A glutamate, followed along its helix by a leucine and a pair of histidines, marks one end of a largely helical site on a proteasome regulatory protein from Theileria orientalis. The sequence used here may be just one domain of that protein, and the binder is an antibody Fv. All structures and all shifts in binding described below are computed, and none has been checked by experiment.

Target sequence: MAEILELDKKRKNIELEMEALIDYLHSDECKNVGLKGALVDNEEFPRDDIDIYAVRKARGRVTCLKNDYDKLTEEIERKLHELHSEYRKNNAV

Starting antibody: VH: QVQLVESGGGLVKPGGSLRLSCAASGFFFILYATNWVRQAPGKGLEWVGRIGSIGGSDTTDHAAPVKGRFAISRDDSENTLYLQMNSLKTEDTAVYYCTTGLDSRVFSLFRGLDVWGQGTMVTVSS VL: DIQMTQSPSSLSASVGDRVTITCRAGQSVRWYLNWYQQKPGKAPKLLIYAADNLHSGVPSRFSGSGSGTDFTLTISSLQREDFATYYCQQNYDLSSFGGGTKVEIK

Modelled complex:
Amino acid sequence: MAEILELDKKRKNIELEMEALIDYLHSDECKNVGLKGALVDNEEFPRDDIDIYAVRKARGRVTCLKNDYDKLTEEIERKLHELHSEYRKNNAV
Amino acid sequence: QVQLVESGGGLVKPGGSLRLSCAASGFFFILYATNWVRQAPGKGLEWVGRIGSIGGSDTTDHAAPVKGRFAISRDDSENTLYLQMNSLKTEDTAVYYCTTGLDSRVFSLFRGLDVWGQGTMVTVSS
Amino acid sequence: DIQMTQSPSSLSASVGDRVTITCRAGQSVRWYLNWYQQKPGKAPKLLIYAADNLHSGVPSRFSGSGSGTDFTLTISSLQREDFATYYCQQNYDLSSFGGGTKVEIK
């Protein structure tokens, strides 16, 4: 149980960083471009009203953090299965 | 096969109590914030309340109309969620769903509700 | 609790039409807004999460936009299977749903 709580703290730290990045992407500075908004204007040129390099970097960091979050979730699930297996083994007698 | 199954609905008189259950298979409730949502016959969806996940997960939140009357709890050893409904009113008549967000591409703060049970009907009538 | 006002409450449309549904929050919900589709007798299905992110397996004709208080769900070319009721949901402060928009065949 203690290991599961430590892994969950890591997940919560990831969520805080992702929230900050997504808030940045939805800020006035980014013109609410978000995770999916276009980085080109109507003429297919790179937008000059936002910092597209900073936006791409933030979006990339969100992807990395999501992958890390998923790996932590998988590890926690494995530990929960092990814990429940031990409960059944100990309660069978 | 991820599944949620609600049970415990039925007919109850105003002022009465009822406890709904939601059994999960294919995932652990303790990892995900889980919600109760209701829908009165012919009406829209109404959020009832939520219990948080592990680490901050002992907290429960409730919509104003049910606050103080309904309580959400979880039994992690049975992987089961409960909704205790007290002081029931006719306005509480609805299908009650348990629901959560499990999509691994979505983190807990941003999760839409992508897993729903079939619902259980609660009728509050004299 | 944050009130969510959805409009229109119902609309009639034909296959191939562009459909736009709006959702207005009584105060800012930032980007914590989801959209759901519900058919009679069924549980809702998630379409859009975090304002503009398409849920896995949802057709690309669905899109979401907006932030703060004003949000839009767009169906670019309505299909026969899209006749349903649509709900927005904020998840910023507690949670609450809009009143729904019923999309009917014309």

Antibody residues carry HC for the heavy chain or LC for the light chain, and residues with neither belong to the target. Numbering is sequential along each chain. Each variant is built on the current lead, the best design so far, and compared with it.

What happens when HC CDR-H2 changes from I to K at position 54? Predicted binding is essentially unchanged. The isoleucine lies against L5 and D8, whereas the lysine finds no lasting partner, even with that aspartate nearby. HC F110 also loses touch with M18. The contacts do not explain why these losses cost so little, and the starting design remains the current lead.

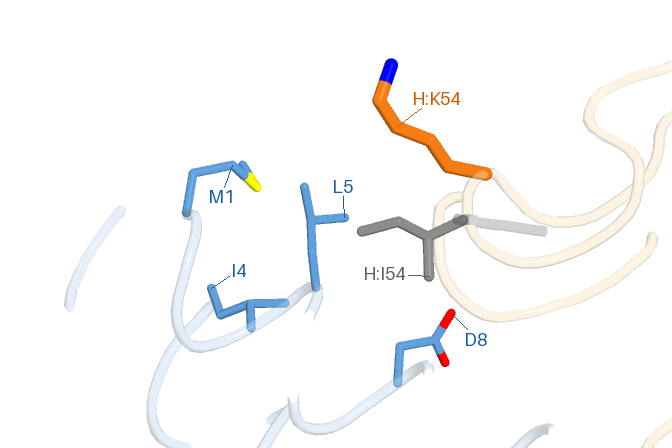
HC I to K at position 54 beside target M1, I4, L5 and D8, with the old side chain gray, the new one orange and target residues blue. Here and below, any dashes link polar atoms that lie close in one sampled model; the text counts only contacts that most of the models share.

How does the HC respond to I to F at position 30, L to F at position 31 and I to Y at position 54 together? This variant underperforms in silico. In the current lead, HC I30 rests on L80, HC L31 on I76, E77 and L80, and HC I54 on L5 and D8. The variant cannot be placed reliably on the target, so its contacts are unknown. The rings may be too bulky, but no single change can be blamed.

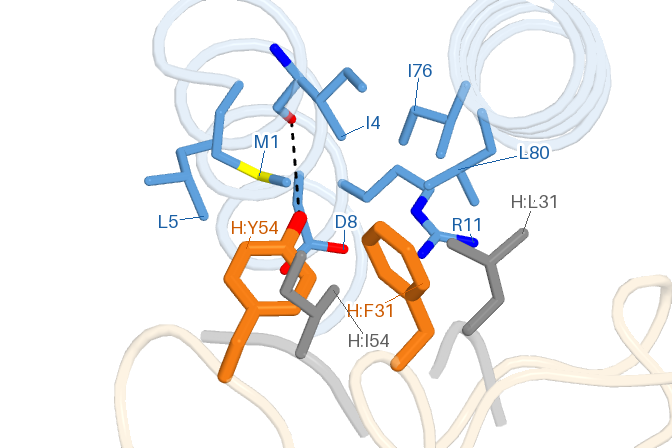
HC L to F at position 31 and I to Y at position 54, with target residues including L5, D8, I76 and L80.

What comes of S to F at position 108, in HC CDR-H3? The variant performs about as well as the current lead in silico and is not kept. The serine's hydrogen bond to E15 gives way to a ring lying against E15, M18 and Y69. Meanwhile HC F107 shifts from Y69 toward L35 and V62, HC L109 leaves E15, and HC F110 leaves M18. The ring seems mostly to take over surface its neighbors already covered.

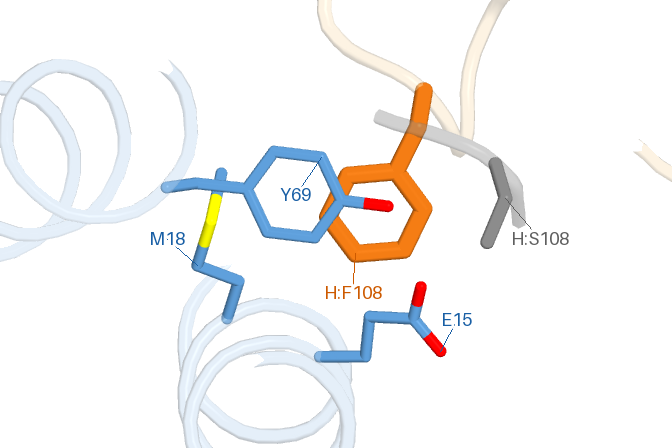
HC S to F at position 108, with target E15, M18 and Y69.

What does G to D at position 56 do in HC CDR-H2? Predicted binding is improved, and this variant becomes the current lead. Both glycine and aspartate only graze K12. Elsewhere, HC D76 gains a backbone hydrogen bond with H84, while HC F107 loses Y69 and HC F110 loses M18. A negative charge near a lysine is plausibly favorable, though these contacts alone do not account for the gain.

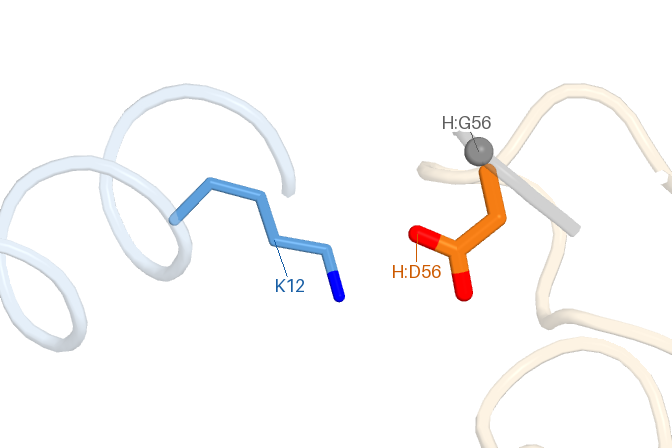
HC G to D at position 56, with target K12.

And next door, with HC G to S at position 55? Predicted binding stays about the same, so the glycine remains. It already hydrogen-bonds to D8 through its backbone. The serine also bonds to D8 and leans on K12, which appears to amount to an even exchange.

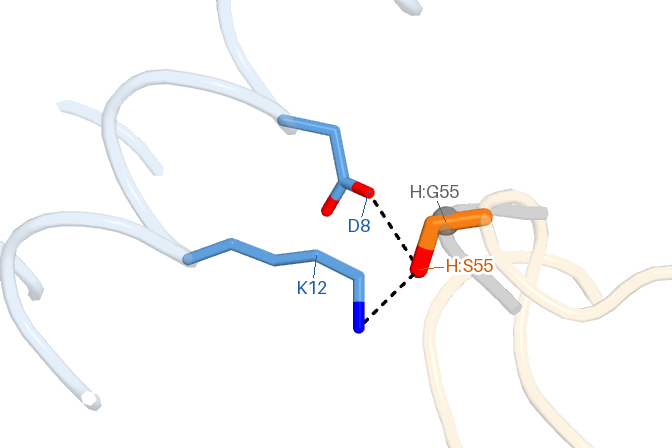
HC G to S at position 55, with target D8 and K12.

What is the effect of HC V to A at position 106? The variant is level with the current lead in silico and is set aside. The valine has no consistent contact with the target, and the alanine merely brushes K66, suggesting that this side chain contributes little. Backbone hydrogen bonds from HC G55 to D8 and HC D76 to H84 disappear without evident cost, as does the contact of HC F107 with I22.

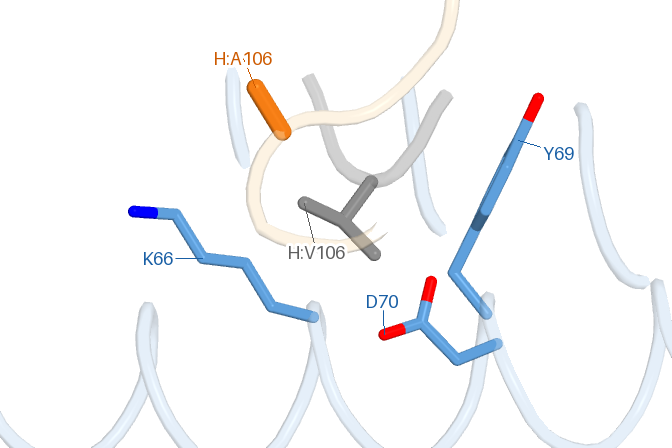
HC V to A at position 106, with target K66, Y69 and D70.

How does N to R at position 53 fare in LC CDR-L2? Predicted binding is reduced. The asparagine sits lightly against L35 and K36 in a target loop, and the arginine brings a positive charge close to that lysine. Repulsion is the likely cause, and a new hydrogen bond from HC S53 to K12 does not make up for it.

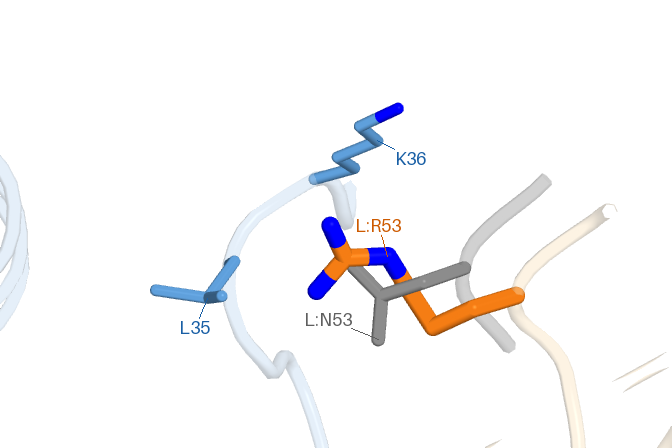
LC N to R at position 53, with target L35 and K36.

What follows from L to T at position 31 in HC CDR-H1? The variant outperforms in silico and takes over as the current lead. The leucine offers only nonpolar contact, with I76 and L80. The threonine keeps I76, rests against E77 and hydrogen-bonds to it, and makes a backbone hydrogen bond with R11. HC F28 also gains packing and a backbone hydrogen bond with E77, and HC Y32 reaches T73, although some contacts farther off are lost. A short polar side chain probably lets the loop settle around the glutamate.

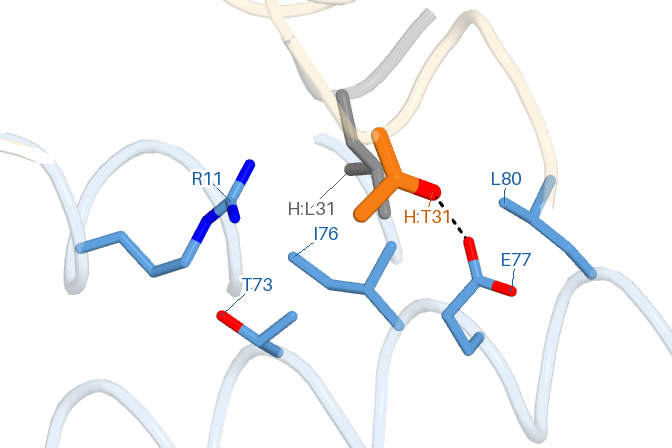
HC L to T at position 31, with target R11, T73, I76, E77 and L80.

What about combining HC F to Y at position 28, HC F to L at position 110 and LC W to Y at position 31? Together they underperform in silico. HC Y28 keeps the phenylalanine's contacts and adds a hydrogen bond to H81, but HC L110 hardly reaches I22, which the ring had covered. LC Y31 retains I22, H26 and the hydrogen bond to D23, yet lacks the tryptophan's contact with E19. This variant alone cannot show which change is responsible.

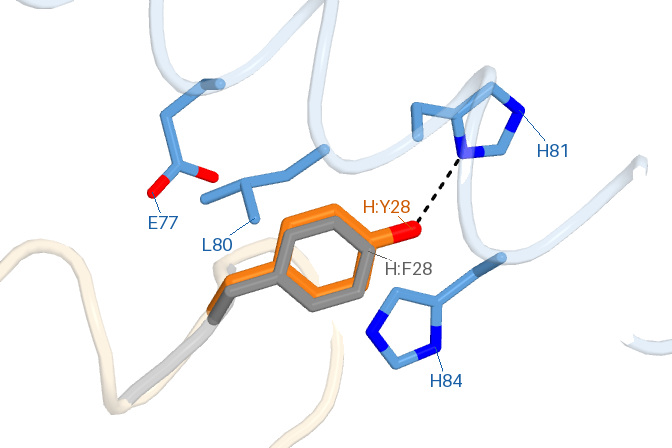
HC F to Y at position 28, with target E77, L80, H81 and H84.

What does HC F to Y at position 28 do by itself? Predicted binding is effectively unchanged, and the current lead stands. Either ring lies along E77, L80, H81 and H84, with a backbone hydrogen bond to E77. The hydroxyl's extra bond to H81 brings no clear benefit, perhaps because it replaces bonds to water.

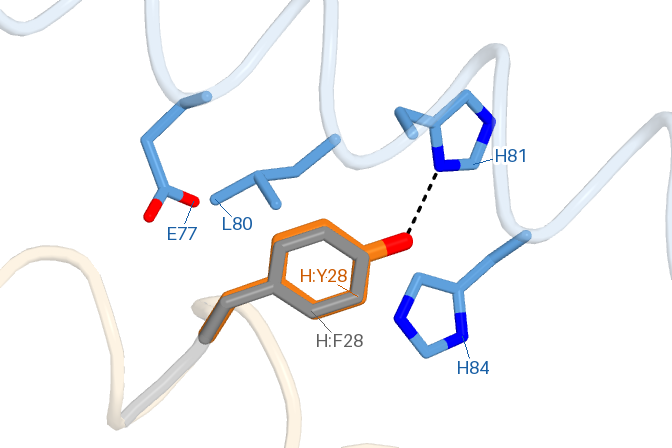
HC F to Y at position 28 as a single change, with target E77, L80, H81 and H84.

And HC F to L at position 110 by itself? This variant matches the current lead in silico without displacing it. Contact with I22 becomes marginal, so the ring's packing there seems dispensable. With both HC changes neutral alone, suspicion for the earlier combined loss falls on replacing LC W31, though the changes could also interact.

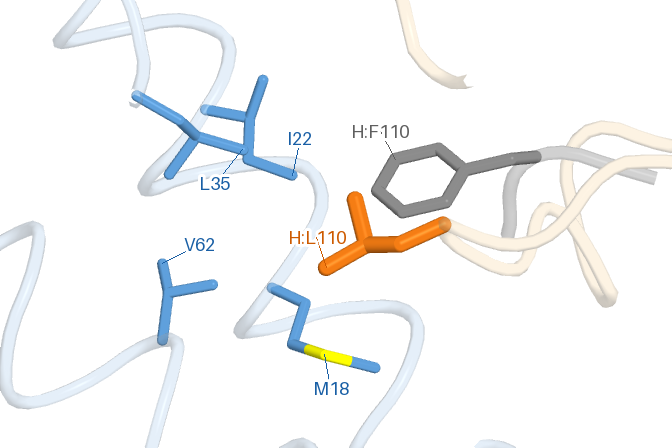
HC F to L at position 110, with target M18, I22, L35 and V62.

Where does HC T to Q at position 31 lead? Predicted binding is reduced. The glutamine hydrogen-bonds to R11 and touches I76 and L80, but gives up the threonine's hold on E77. HC F28 loses E77 too, and HC Y32 loses T73, largely undoing what the threonine brought. Polarity alone appears insufficient, since both longer residues, leucine and glutamine, do less well here.

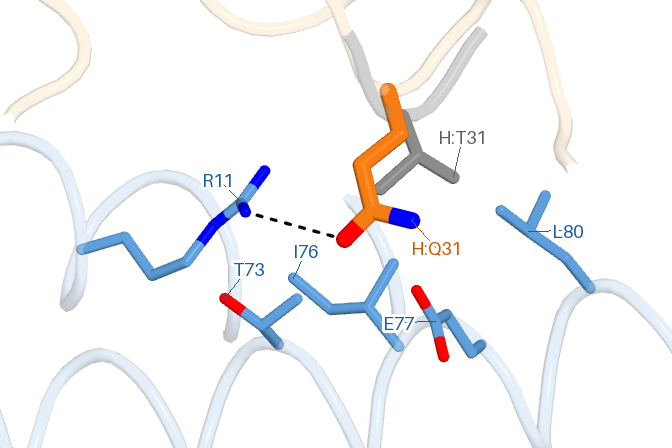
HC T to Q at position 31, with target R11, T73, I76, E77 and L80.

How does HC CDR-H2 take S to Y at position 53? The variant underperforms in silico. The serine hydrogen-bonds to K12, while the tyrosine lies against D8 and bonds to it instead. Some new hydrogen bonds form elsewhere, but HC F28 lets go of E77 and HC T31 loses its backbone bond to R11. The large ring may push the neighboring loop out of position.

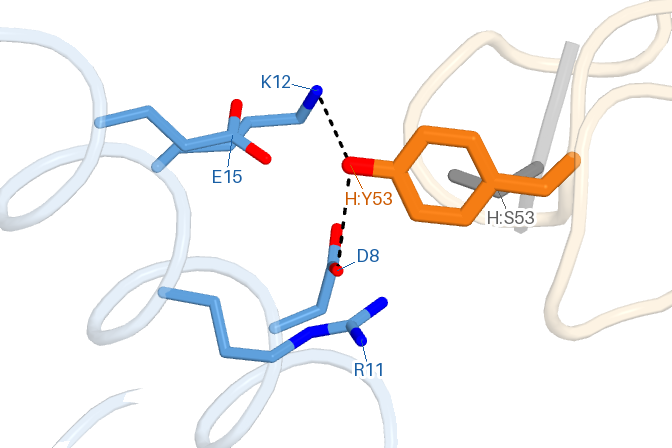
HC S to Y at position 53, with target D8, R11, K12 and E15.

What results from S to I at position 104 in HC CDR-H3? Predicted binding is sharply reduced. The serine's hydroxyl bonds to D70, whereas isoleucine has no polar side-chain group to offer and makes no stable contact. The damage reaches CDR-H1, where HC F28 loses its backbone bond to E77 and HC T31 no longer packs against I76 or E77. The serine probably helps seat the whole heavy chain.

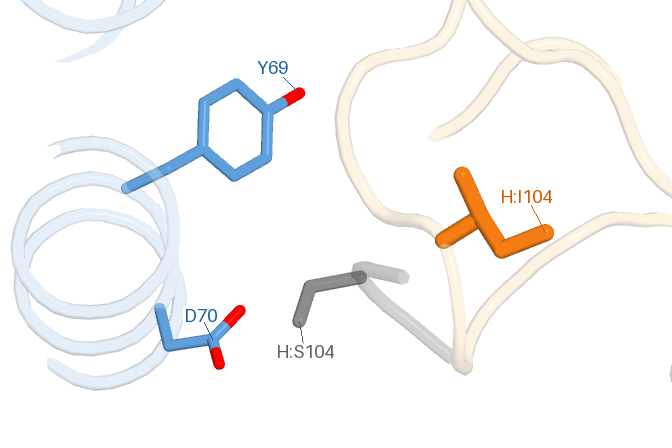
HC S to I at position 104, with target Y69 and D70.

What happens with HC F to Y at position 28, HC L to I at position 109 and LC Y to K at position 32 together? The variant outperforms in silico, and all three changes pass into the current lead. HC Y28 again adds its bond to H81. HC I109 keeps the leucine's contacts with M18 and E19 and extends to E15, while HC F110 picks up K66. LC K32 replaces a hydrogen bond to E19 with a salt bridge, a natural match for this acidic patch. Since HC Y28 is neutral alone, the gain probably involves the other changes, but neither is tested separately.

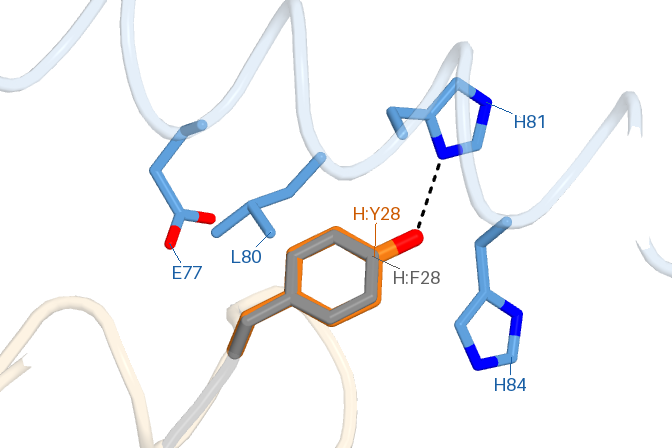
HC F to Y at position 28 in the combined variant, with target E77, L80, H81 and H84.

What does HC I to K at position 54 do in this background? It underperforms in silico by a wide margin. The isoleucine now spreads across M1, I4, L5 and D8, and the lysine keeps only L5. HC Y28 and HC T31 also lose their hydrogen bonds to E77. The same change is neutral in the starting design, where the isoleucine covers less of this largely nonpolar patch, so there may now be more to lose.

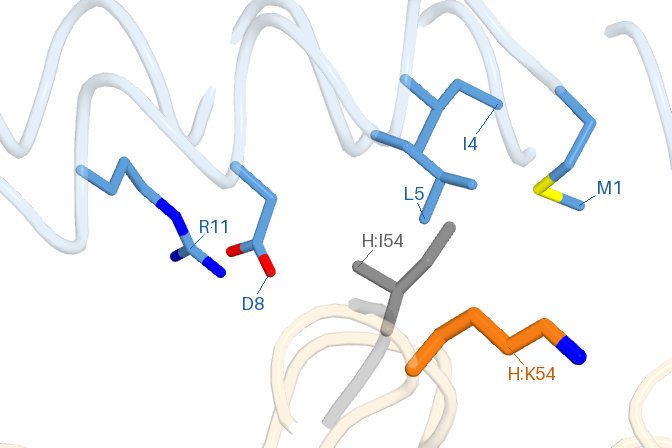
HC I to K at position 54, with target M1, I4, L5, D8 and R11.

The best design overall therefore carries HC Y28, HC T31, HC D56, HC I109 and LC K32. Its predicted binding is greatly improved over the start, and its interface is modelled with confidence, now including a salt bridge from HC D56 to K12.

Final antibody: VH: QVQLVESGGGLVKPGGSLRLSCAASGFYFITYATNWVRQAPGKGLEWVGRIGSIGDSDTTDHAAPVKGRFAISRDDSENTLYLQMNSLKTEDTAVYYCTTGLDSRVFSIFRGLDVWGQGTMVTVSS VL: DIQMTQSPSSLSASVGDRVTITCRAGQSVRWKLNWYQQKPGKAPKLLIYAADNLHSGVPSRFSGSGSGTDFTLTISSLQREDFATYYCQQNYDLSSFGGGTKVEIK

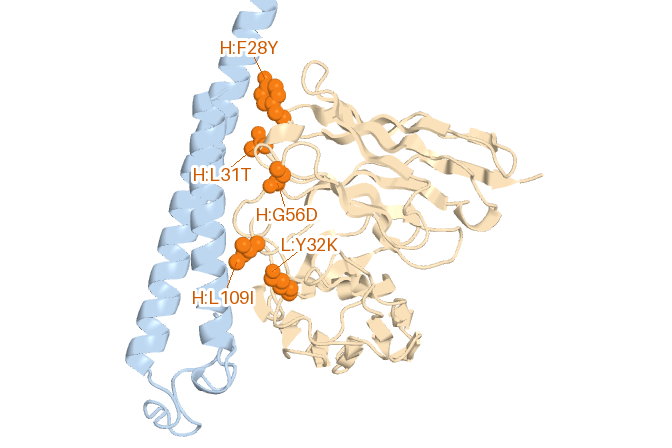
The whole final complex, with the target pale blue, the antibody pale orange and side chains that differ from the start shown as orange spheres.

What, then, does this target want from a binder? The predictions favor small hydroxyl-bearing residues facing its acids, with threonine at HC 31 for E77 and serine at HC 104 for D70. They favor isoleucine at HC 54 against M1, I4 and L5, and accept either phenylalanine or tyrosine at HC 28 along L80, H81 and H84. The best design pairs opposite charges, HC D56 with K12 and LC R30 and LC K32 with the E19 and D23 patch. It also keeps LC W31 over I22 and H26 and places HC I109 on M18, though the separate worth of these light-chain residues and HC I109 is untested. HC positions 55, 106, 108 and 110 tolerate the changes tried. The predictions argue against positive charge near K36 or at HC 54, longer side chains at HC 31, a bulky ring at HC 53 and a nonpolar branch at HC 104, and most of these poorer choices also loosen the modelled hold of CDR-H1 on E77.